Edits to a minibinder against a DUF2288 domain-containing protein

A tryptophan on a strand marked the binding site on the target, a DUF2288 domain-containing protein from Gammaproteobacteria. It shared the site with several leucines and with loops carrying both acidic and basic residues. The binder was a helical minibinder of 92 residues. All structures and binding outcomes described here were computed, and none came from an assay.

Target sequence: MPASVDREDRRAAILGATARIEWNSLAPHFARGELLVVDPLLDLVDVAEALTLDDSAAVSGWLQAGQLAAASDSQAADWHQRDPDCLWAVVIRPWVLVQERVQRH

Starting binder: SPAEAEAMRYFQQFRNEQILIVMDAKKNLETLDQANAKHDKAFEKYKGLLAEAAAPLSEAKQKEFMDLVTGAKARVEPRLKREIAEMERERQ

Folding the sequences together gives this model.
């Protein structure tokens, strides 16, 4: 298959595997140190793709910018307390990526 | 406080390095010994940087930061082992 079609198929699979999830389902992943938080302004599919491809340069860039980070104790406590309904997650083994999406009022 | 902010920044840098250590172990097909050596070296580096940054803080705060970095190391170690064991099984 052409390289551009392969990428589109990969991105569609990531998007199809992305789901809204409650904090209780994410908490075990947080406890194991595998929960990564994605900045609300990033495209979650872009981050998931980079992890799938082991693109260390892209991932390092987001980490240095603070746009990607392992979930902190304070973030976990905040989500546990608020129990928001706008958490979106995708599993890219060994990681679980989560993004809190702001719903426009 | 500036000291507290600096200590937190070093802790965040350690966690960032842990993510890259796991990715690079997978990407480069590292042995557990190789990945653990990188992780132990990163831990000692950031433990030292955290201790220096937290030195002006109370003893309770100093302990808090040490517990954070030690806890983060303990959470990632079994993940590295599991991922490397899985990679070894997949190659067979």
């Amino acid at each position: 298959m052409p390289a551009s079609v392969d990428r589109e198929d990969r991105r569609a699979a990531i998007l199809g595997a992305t789901a809204r999830i409650e904090w209780n389902s994410l908490a075990p992943h947080f406890a194991r140190g595998e929960l990564l938080v994605v900045d609300p302004l990033l495209d979650l599919v872009d981050v998931a793709e980079a992890l799938t491809l082991d693109d260390s340069a892209a991932v390092s860039g987001w980490l240095q910018a603070g746009q990607l980070a392992a979930a902190s104790d304070s973030q976990a406590a905040d989500w546990h307390q608020r129990d928001p309904d706008c958490l979106w997650a995708v599993v890219i083994r060994p990681w679980v990526l989560v993004q809190e999406r702001v719903q426009r009022h | 406080s500036p000291a507290e902010a600096e200590a937190m920044r070093y802790f965040q840098q350690f966690r960032n390095e842990q993510i890259l250590i796991v990715m690079d172990a997978k990407k480069n097909l590292e042995t557990l010994d190789q990945a653990n050596a990188k992780h132990d070296k990163a831990f000692e580096k950031y433990k030292g940087l955290l201790a220096e940054a937290a030195a002006p803080l109370s003893e309770a705060k100093q302990k808090e930061f040490m517990d954070l970095v030690t806890g983060a190391k303990a959470r990632v170690e079994p993940r590295l082992k599991r991922e490397i064991a899985e990679m070894e099984r997949e190659r067979q």

Each step edited the template, meaning the best binder up to that point, and was compared with it.

The first step, R15F, replaced an arginine on binder helix 1 that rested against target Ala70. With this edit, binding was predicted to be far poorer. Phenylalanine still met Ala70, but binder Ile19 lost target Leu63, among other shifts. A rigid ring here may have disturbed how the helix sat.

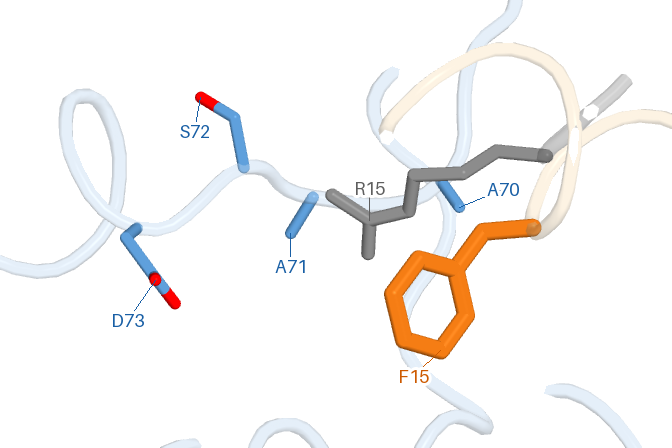
R15F, with the old side chain in gray, the new one in orange, and target Ala70, Ala71, Ser72 and Asp73 in blue. Here and below, any dashes link polar atoms that lie close in one sampled model; the text goes by what most predictions agree on, which may be fewer bonds.

Step 2 combined I19W and L20Y on helix 1. Binder Ile19 lay against target Leu36, Leu63 and Trp95, and binder Leu20 against target Ser60 and Leu63. The pair greatly decreased predicted affinity. The variant could not be placed reliably on the target, perhaps because two large rings overfilled this hydrophobic patch.

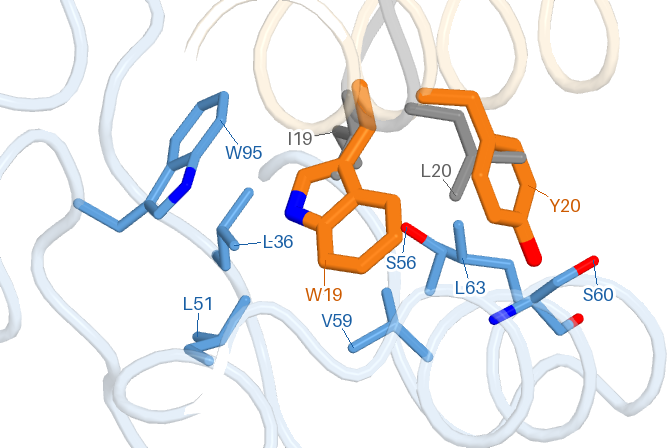
I19W and L20Y laid onto the template's pose, near target Leu36, Ser60, Leu63 and Trp95.

Step 3 paired I19W, at that same patch, with K27R, where the binder's lysine touched target Asp54. Next to the template, this variant was predicted to bind far worse. Its position was again uncertain. Since K27R kept the charge, the bulky tryptophan was the likelier cause, though it was never tested alone.

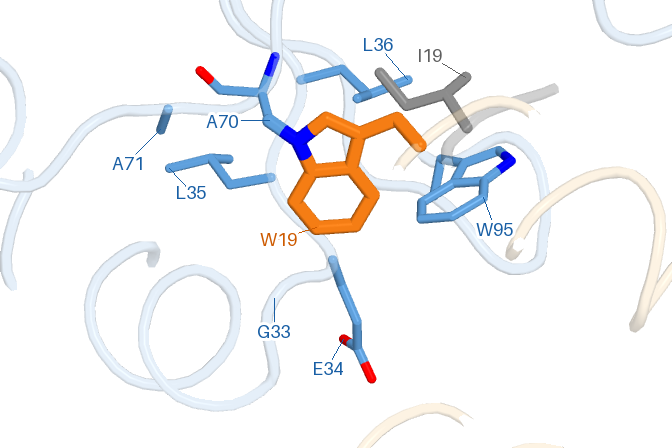
I19W among target residues including Leu36, Ala70 and Trp95.

Step 4 made K26W and E83W. Binder Lys26 hydrogen-bonded to the backbone of target Arg93, while Glu83, on binder helix 3, formed a salt bridge with Arg93 and touched target Pro94. In silico, the edits lowered affinity. Both tryptophans reached Pro94, and Trp26 also met Arg93, but this packing apparently did not repay the two lost polar bonds.

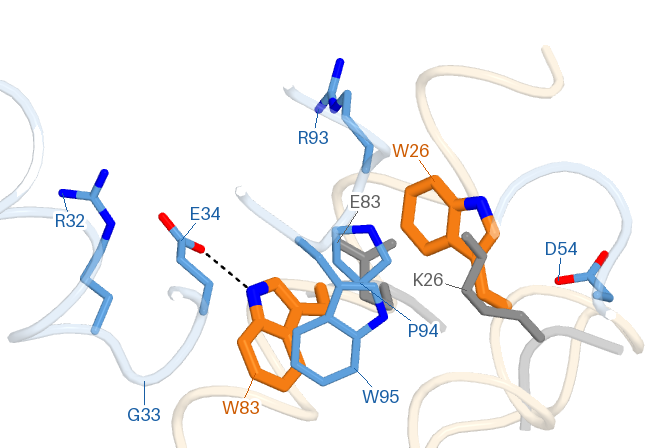
K26W and E83W beside target Asp54, Arg93, Pro94 and Trp95.

Step 5 tried I19M and V22L. Both original residues touched target Trp95, and the valine also touched target Pro94. The variant's computed affinity fell far below the template's. No dependable pose emerged. Both edits preserved hydrophobicity, which suggested that the compact, beta-branched shape mattered at one or both positions.

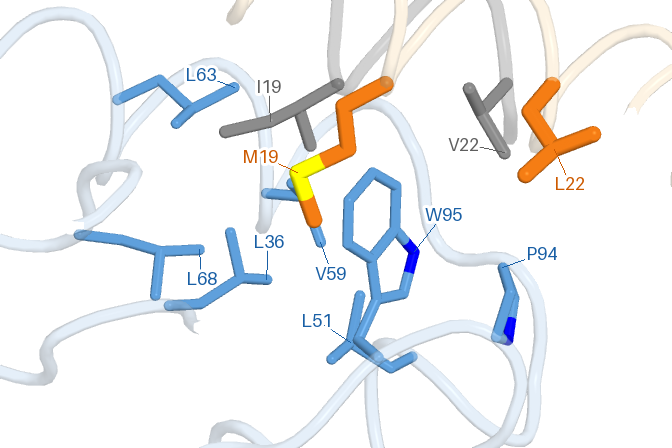
I19M and V22L near target Leu36, Leu63, Pro94 and Trp95.

In step 6, K27E reversed the charge of the binder lysine lying against target Asp54. Once this edit was made, much poorer binding was expected. The glutamate gained a hydrogen bond to target Ser56 but stayed next to Asp54, where repulsion between the two carboxylates probably outweighed it.

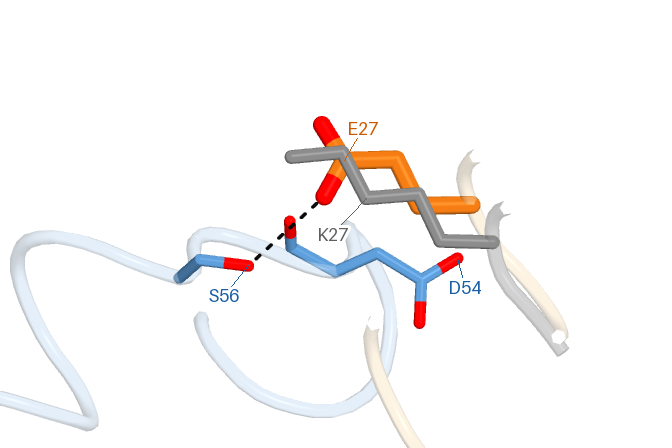
K27E beside target Asp54 and Ser56.

Step 7, R15D, returned to the binder arginine over target Ala70. The edit decreased the binder's modelled affinity. The short aspartate only grazed Ala70, and binder Lys26 lost its hydrogen bond to the target backbone. Reduced packing was a plausible cause, and an acid may also have been unwelcome near target Asp73.

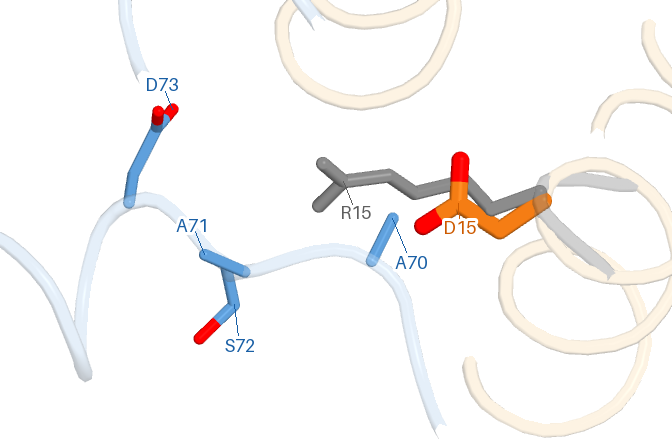
R15D alongside the target stretch from Ala70 to Asp73.

Step 8 made L68K on binder helix 3, where the leucine made only glancing contact with target Asp73. Compared with the template, the variant was predicted to bind better. The lysine formed a salt bridge with Asp73, and binder Met23 gained contact with target Ser56. Giving the acid a charged partner likely explained the gain, and L68K entered the template.

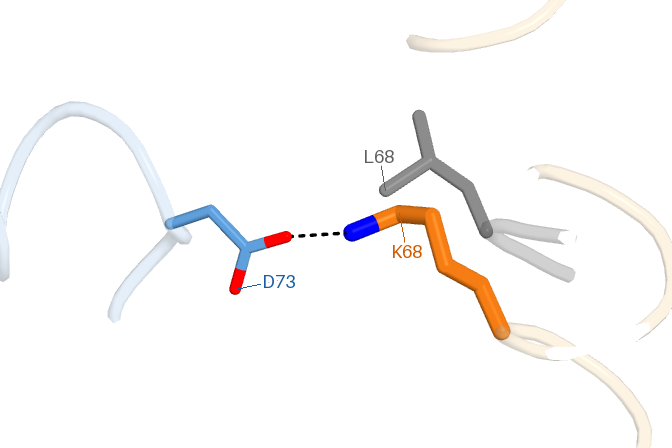
L68K opposite target Asp73.

Step 9 combined K26Y and K68A. In the updated template, binder Lys26 and Lys68 formed salt bridges with target Asp54 and Asp73, respectively. By computation, the edits lowered affinity. Tyrosine settled against target Arg93 and Pro94, while alanine made no lasting contact. Losing the bridges was the likely cost, though their shares could not be separated.

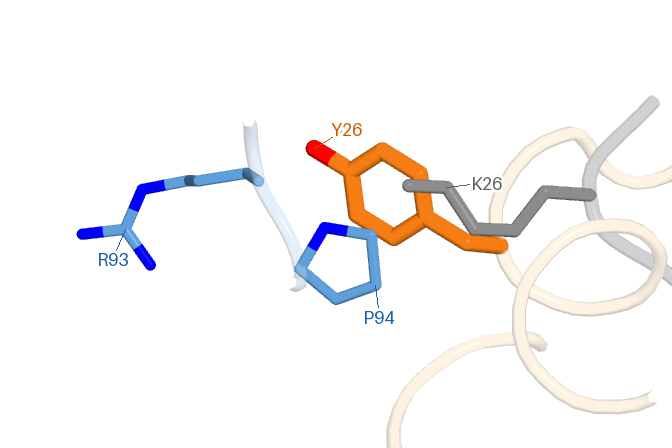
K26Y near target Arg93 and Pro94, with the old binder laid onto the new pose.

Step 10, N16Y, enlarged a helix 1 asparagine that leaned on target Leu63. Predicted affinity declined steeply relative to the template. Tyrosine kept Leu63 and added target Ala69, but binder Met23 lost target Ser56 and binder Arg79 lost a hydrogen bond to the backbone of target Arg32. Making room for the ring may have shifted the wider interface.

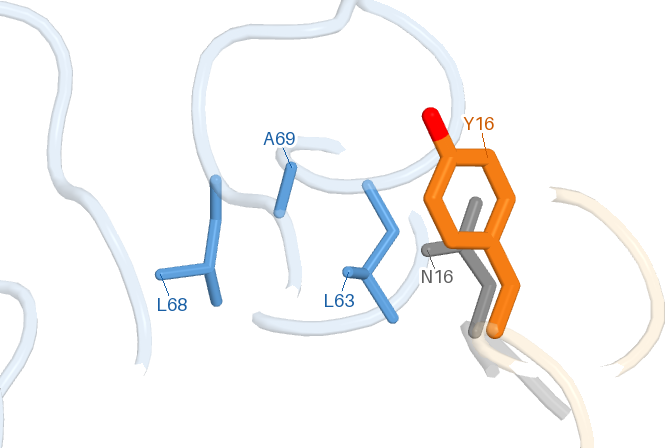
N16Y with target Leu63, Leu68 and Ala69.

Step 11 made K26R and E86I. Binder Lys26 was paired with target Asp54, and Glu86, on binder helix 3, scarcely reached target Arg93. With both edits, binding was expected to be better. Arg26 kept the salt bridge, despite lying near the like-charged Arg93, and Ile86 lay against Arg93. An arginine's hydrocarbon stem offers a packing surface, which may have helped. Both edits were carried forward.

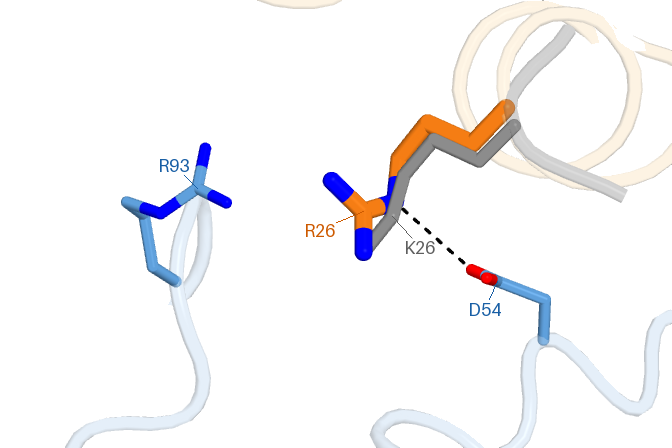
K26R with target Asp54 and Arg93.

Step 12, L20I, reshaped the binder leucine resting on target Ser60 and Leu63. The edit left predicted affinity essentially unaltered. Isoleucine kept both contacts and added target Ser56 and Val59. The two equally sized side chains seemed to cover this target helix about equally well, and the template kept leucine.

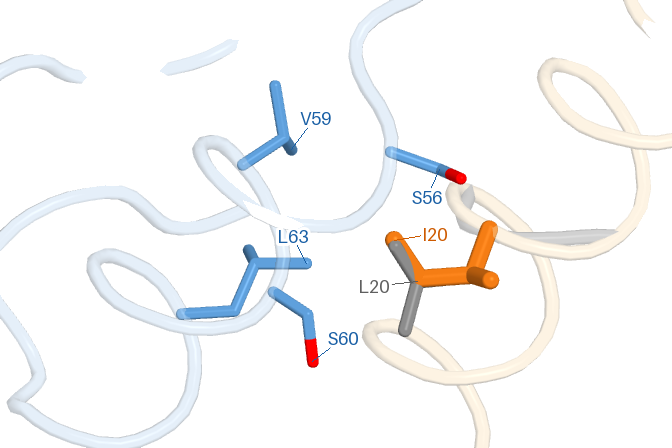
L20I against target Ser56, Val59, Ser60 and Leu63.

Step 13 was R15Y. The binder arginine now hydrogen-bonded to the backbone of target Gly33 as well as touching target Ala70. Beside the template, the variant was modelled as binding far worse. Tyrosine touched both residues without that bond, and binder Lys27 lost target Asp54. As with phenylalanine, an aromatic ring appeared to fit poorly here.

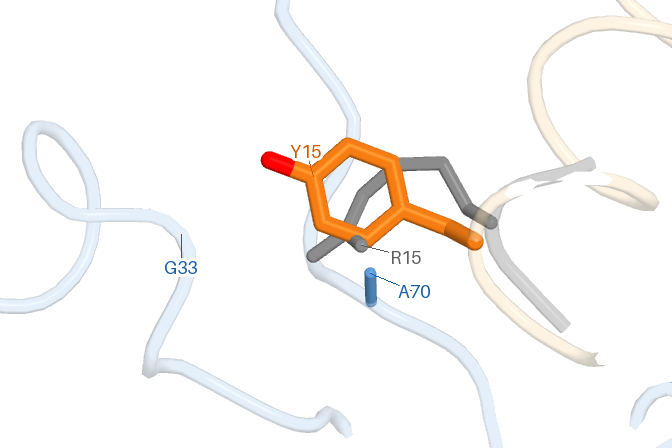
R15Y near target Gly33 and Ala70.

Step 14 joined L20A and I86P. Binder Leu20 covered target Ser60 and Leu63, and binder Ile86 met target Arg93. In silico, the pair reduced affinity. Alanine only brushed Leu63, and proline held no stable contact. Either loss of packing could have been responsible, and proline may also have disrupted helix 3.

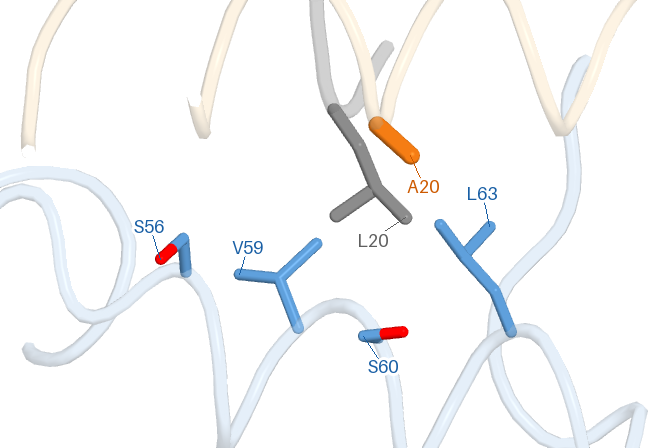
L20A facing target Ser56, Val59, Ser60 and Leu63.

Step 15 made R15Q and M23V. Binder Arg15 engaged target Gly33 and Ala70, while binder Met23 reached target Leu51, Asp54, Asp55 and Val59. The variant's computed affinity improved over the template. Glutamine touched only Ala70, valine met target Asp54 and Ser56, and binder Arg79 lost its salt bridge with target Glu34. These contacts did not explain the gain, and neither edit was tested alone. Both joined the template.

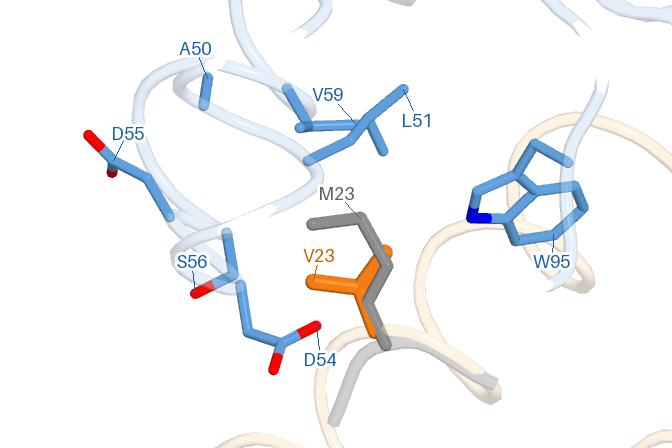
M23V among target Leu51, Asp54, Asp55, Ser56 and Val59.

Step 16 combined N16M and E83I. Binder Asn16 touched target Leu63, and binder Glu83 still bridged to target Arg93 and touched Pro94. With these edits, predicted binding was far poorer. Methionine added target Gln64, but isoleucine kept only Pro94, and binder Ile86 also lost Arg93. A loosened hold on that arginine, extra bulk at position 16, or both could have accounted for the drop.

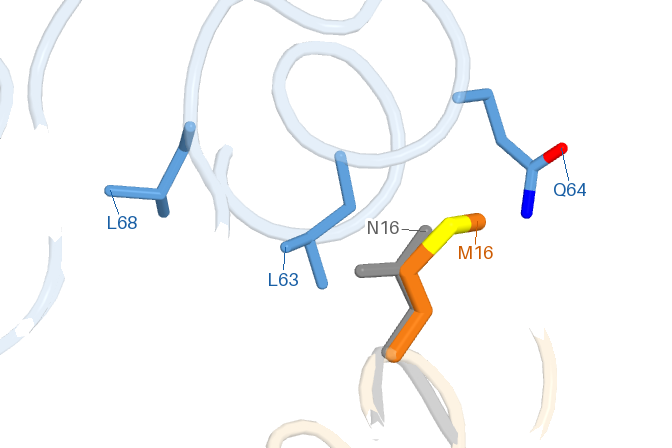
N16M with target Leu63, Gln64 and Leu68.

Step 17 tried Q12I and I86Y. Gln12, on binder helix 1, skimmed target Ala69 and Ala70, and binder Ile86 rested on target Arg93. The edits made little difference to modelled affinity and were not kept. Ile12 had no persistent contact, while Tyr86 still met Arg93, suggesting that a ring could supply similar packing.

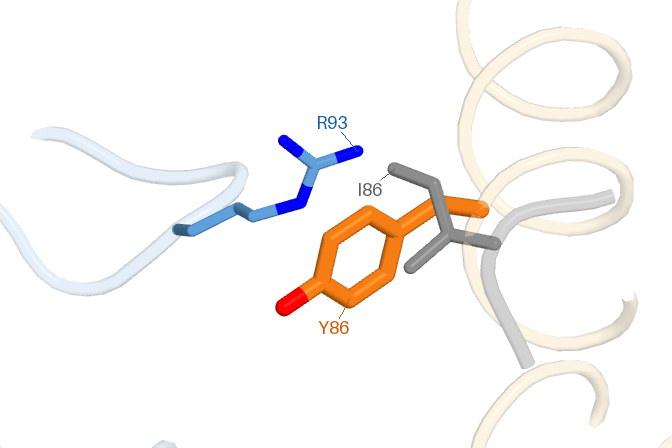
I86Y beside target Arg93.

Step 18, R26K, restored lysine where the binder's arginine formed a salt bridge with target Asp54. The variant was predicted to bind about as well as the template, which stayed unchanged. Lysine remained against Asp54 and near target Arg93, but without the bridge. That bridge therefore seemed dispensable here, and E86I became the likelier source of the gain in step 11.

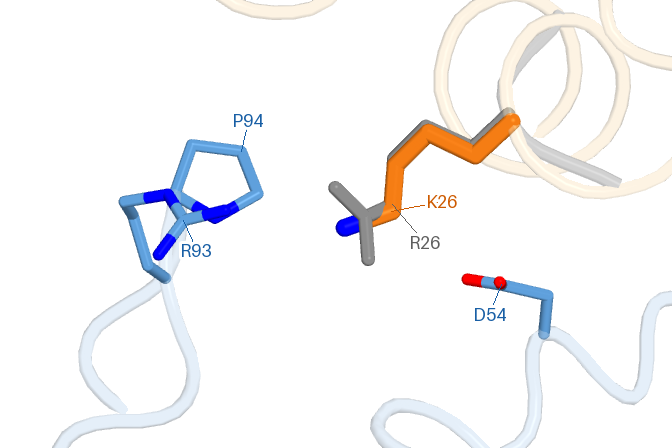
R26K near target Asp54, Arg93 and Pro94.

The best design overall carried R15Q, M23V, K26R, L68K and E86I. It was predicted to bind far better than the start, and its interface was modelled with confidence.

Final binder: SPAEAEAMRYFQQFQNEQILIVVDARKNLETLDQANAKHDKAFEKYKGLLAEAAAPLSEAKQKEFMDKVTGAKARVEPRLKREIAIMERERQ

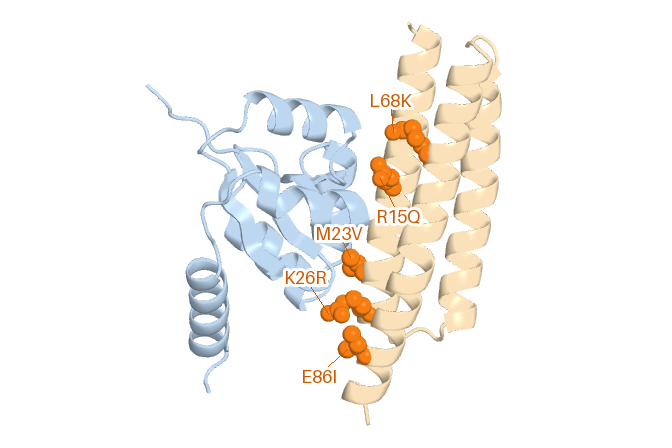
The final complex, with the target in pale blue, the binder in pale orange and the side chains that differ from the start as orange spheres.

The predictions favored a binder whose helix 1 laid compact aliphatic side chains on the target's hydrophobic patch: Ile19 and Val22 against target Trp95, and leucine or isoleucine at 20 against target Leu63. Around them, the best binder had modest polar residues, Gln15 and Asn16, along with Val23 and an Asp24 hydrogen-bonded to target Ser56. The predictions also favored positive residues facing the target's acids, with lysine or arginine at binder position 26 and lysine at 27 near target Asp54, and binder Lys68 at target Asp73. On helix 3, binder Arg79 bonded to the target backbone at Arg32 and Gly33, while target Arg93 was best served by binder Glu83 and an isoleucine or tyrosine at 86.

The predictions disfavored aromatic rings at binder positions 15 and 16, and acids at 15 and 27. On the less direct evidence of paired edits, they also weighed against enlarging or reshaping 19 and 22, shrinking 20, putting rings at 26, replacing Glu83, and placing proline at 86.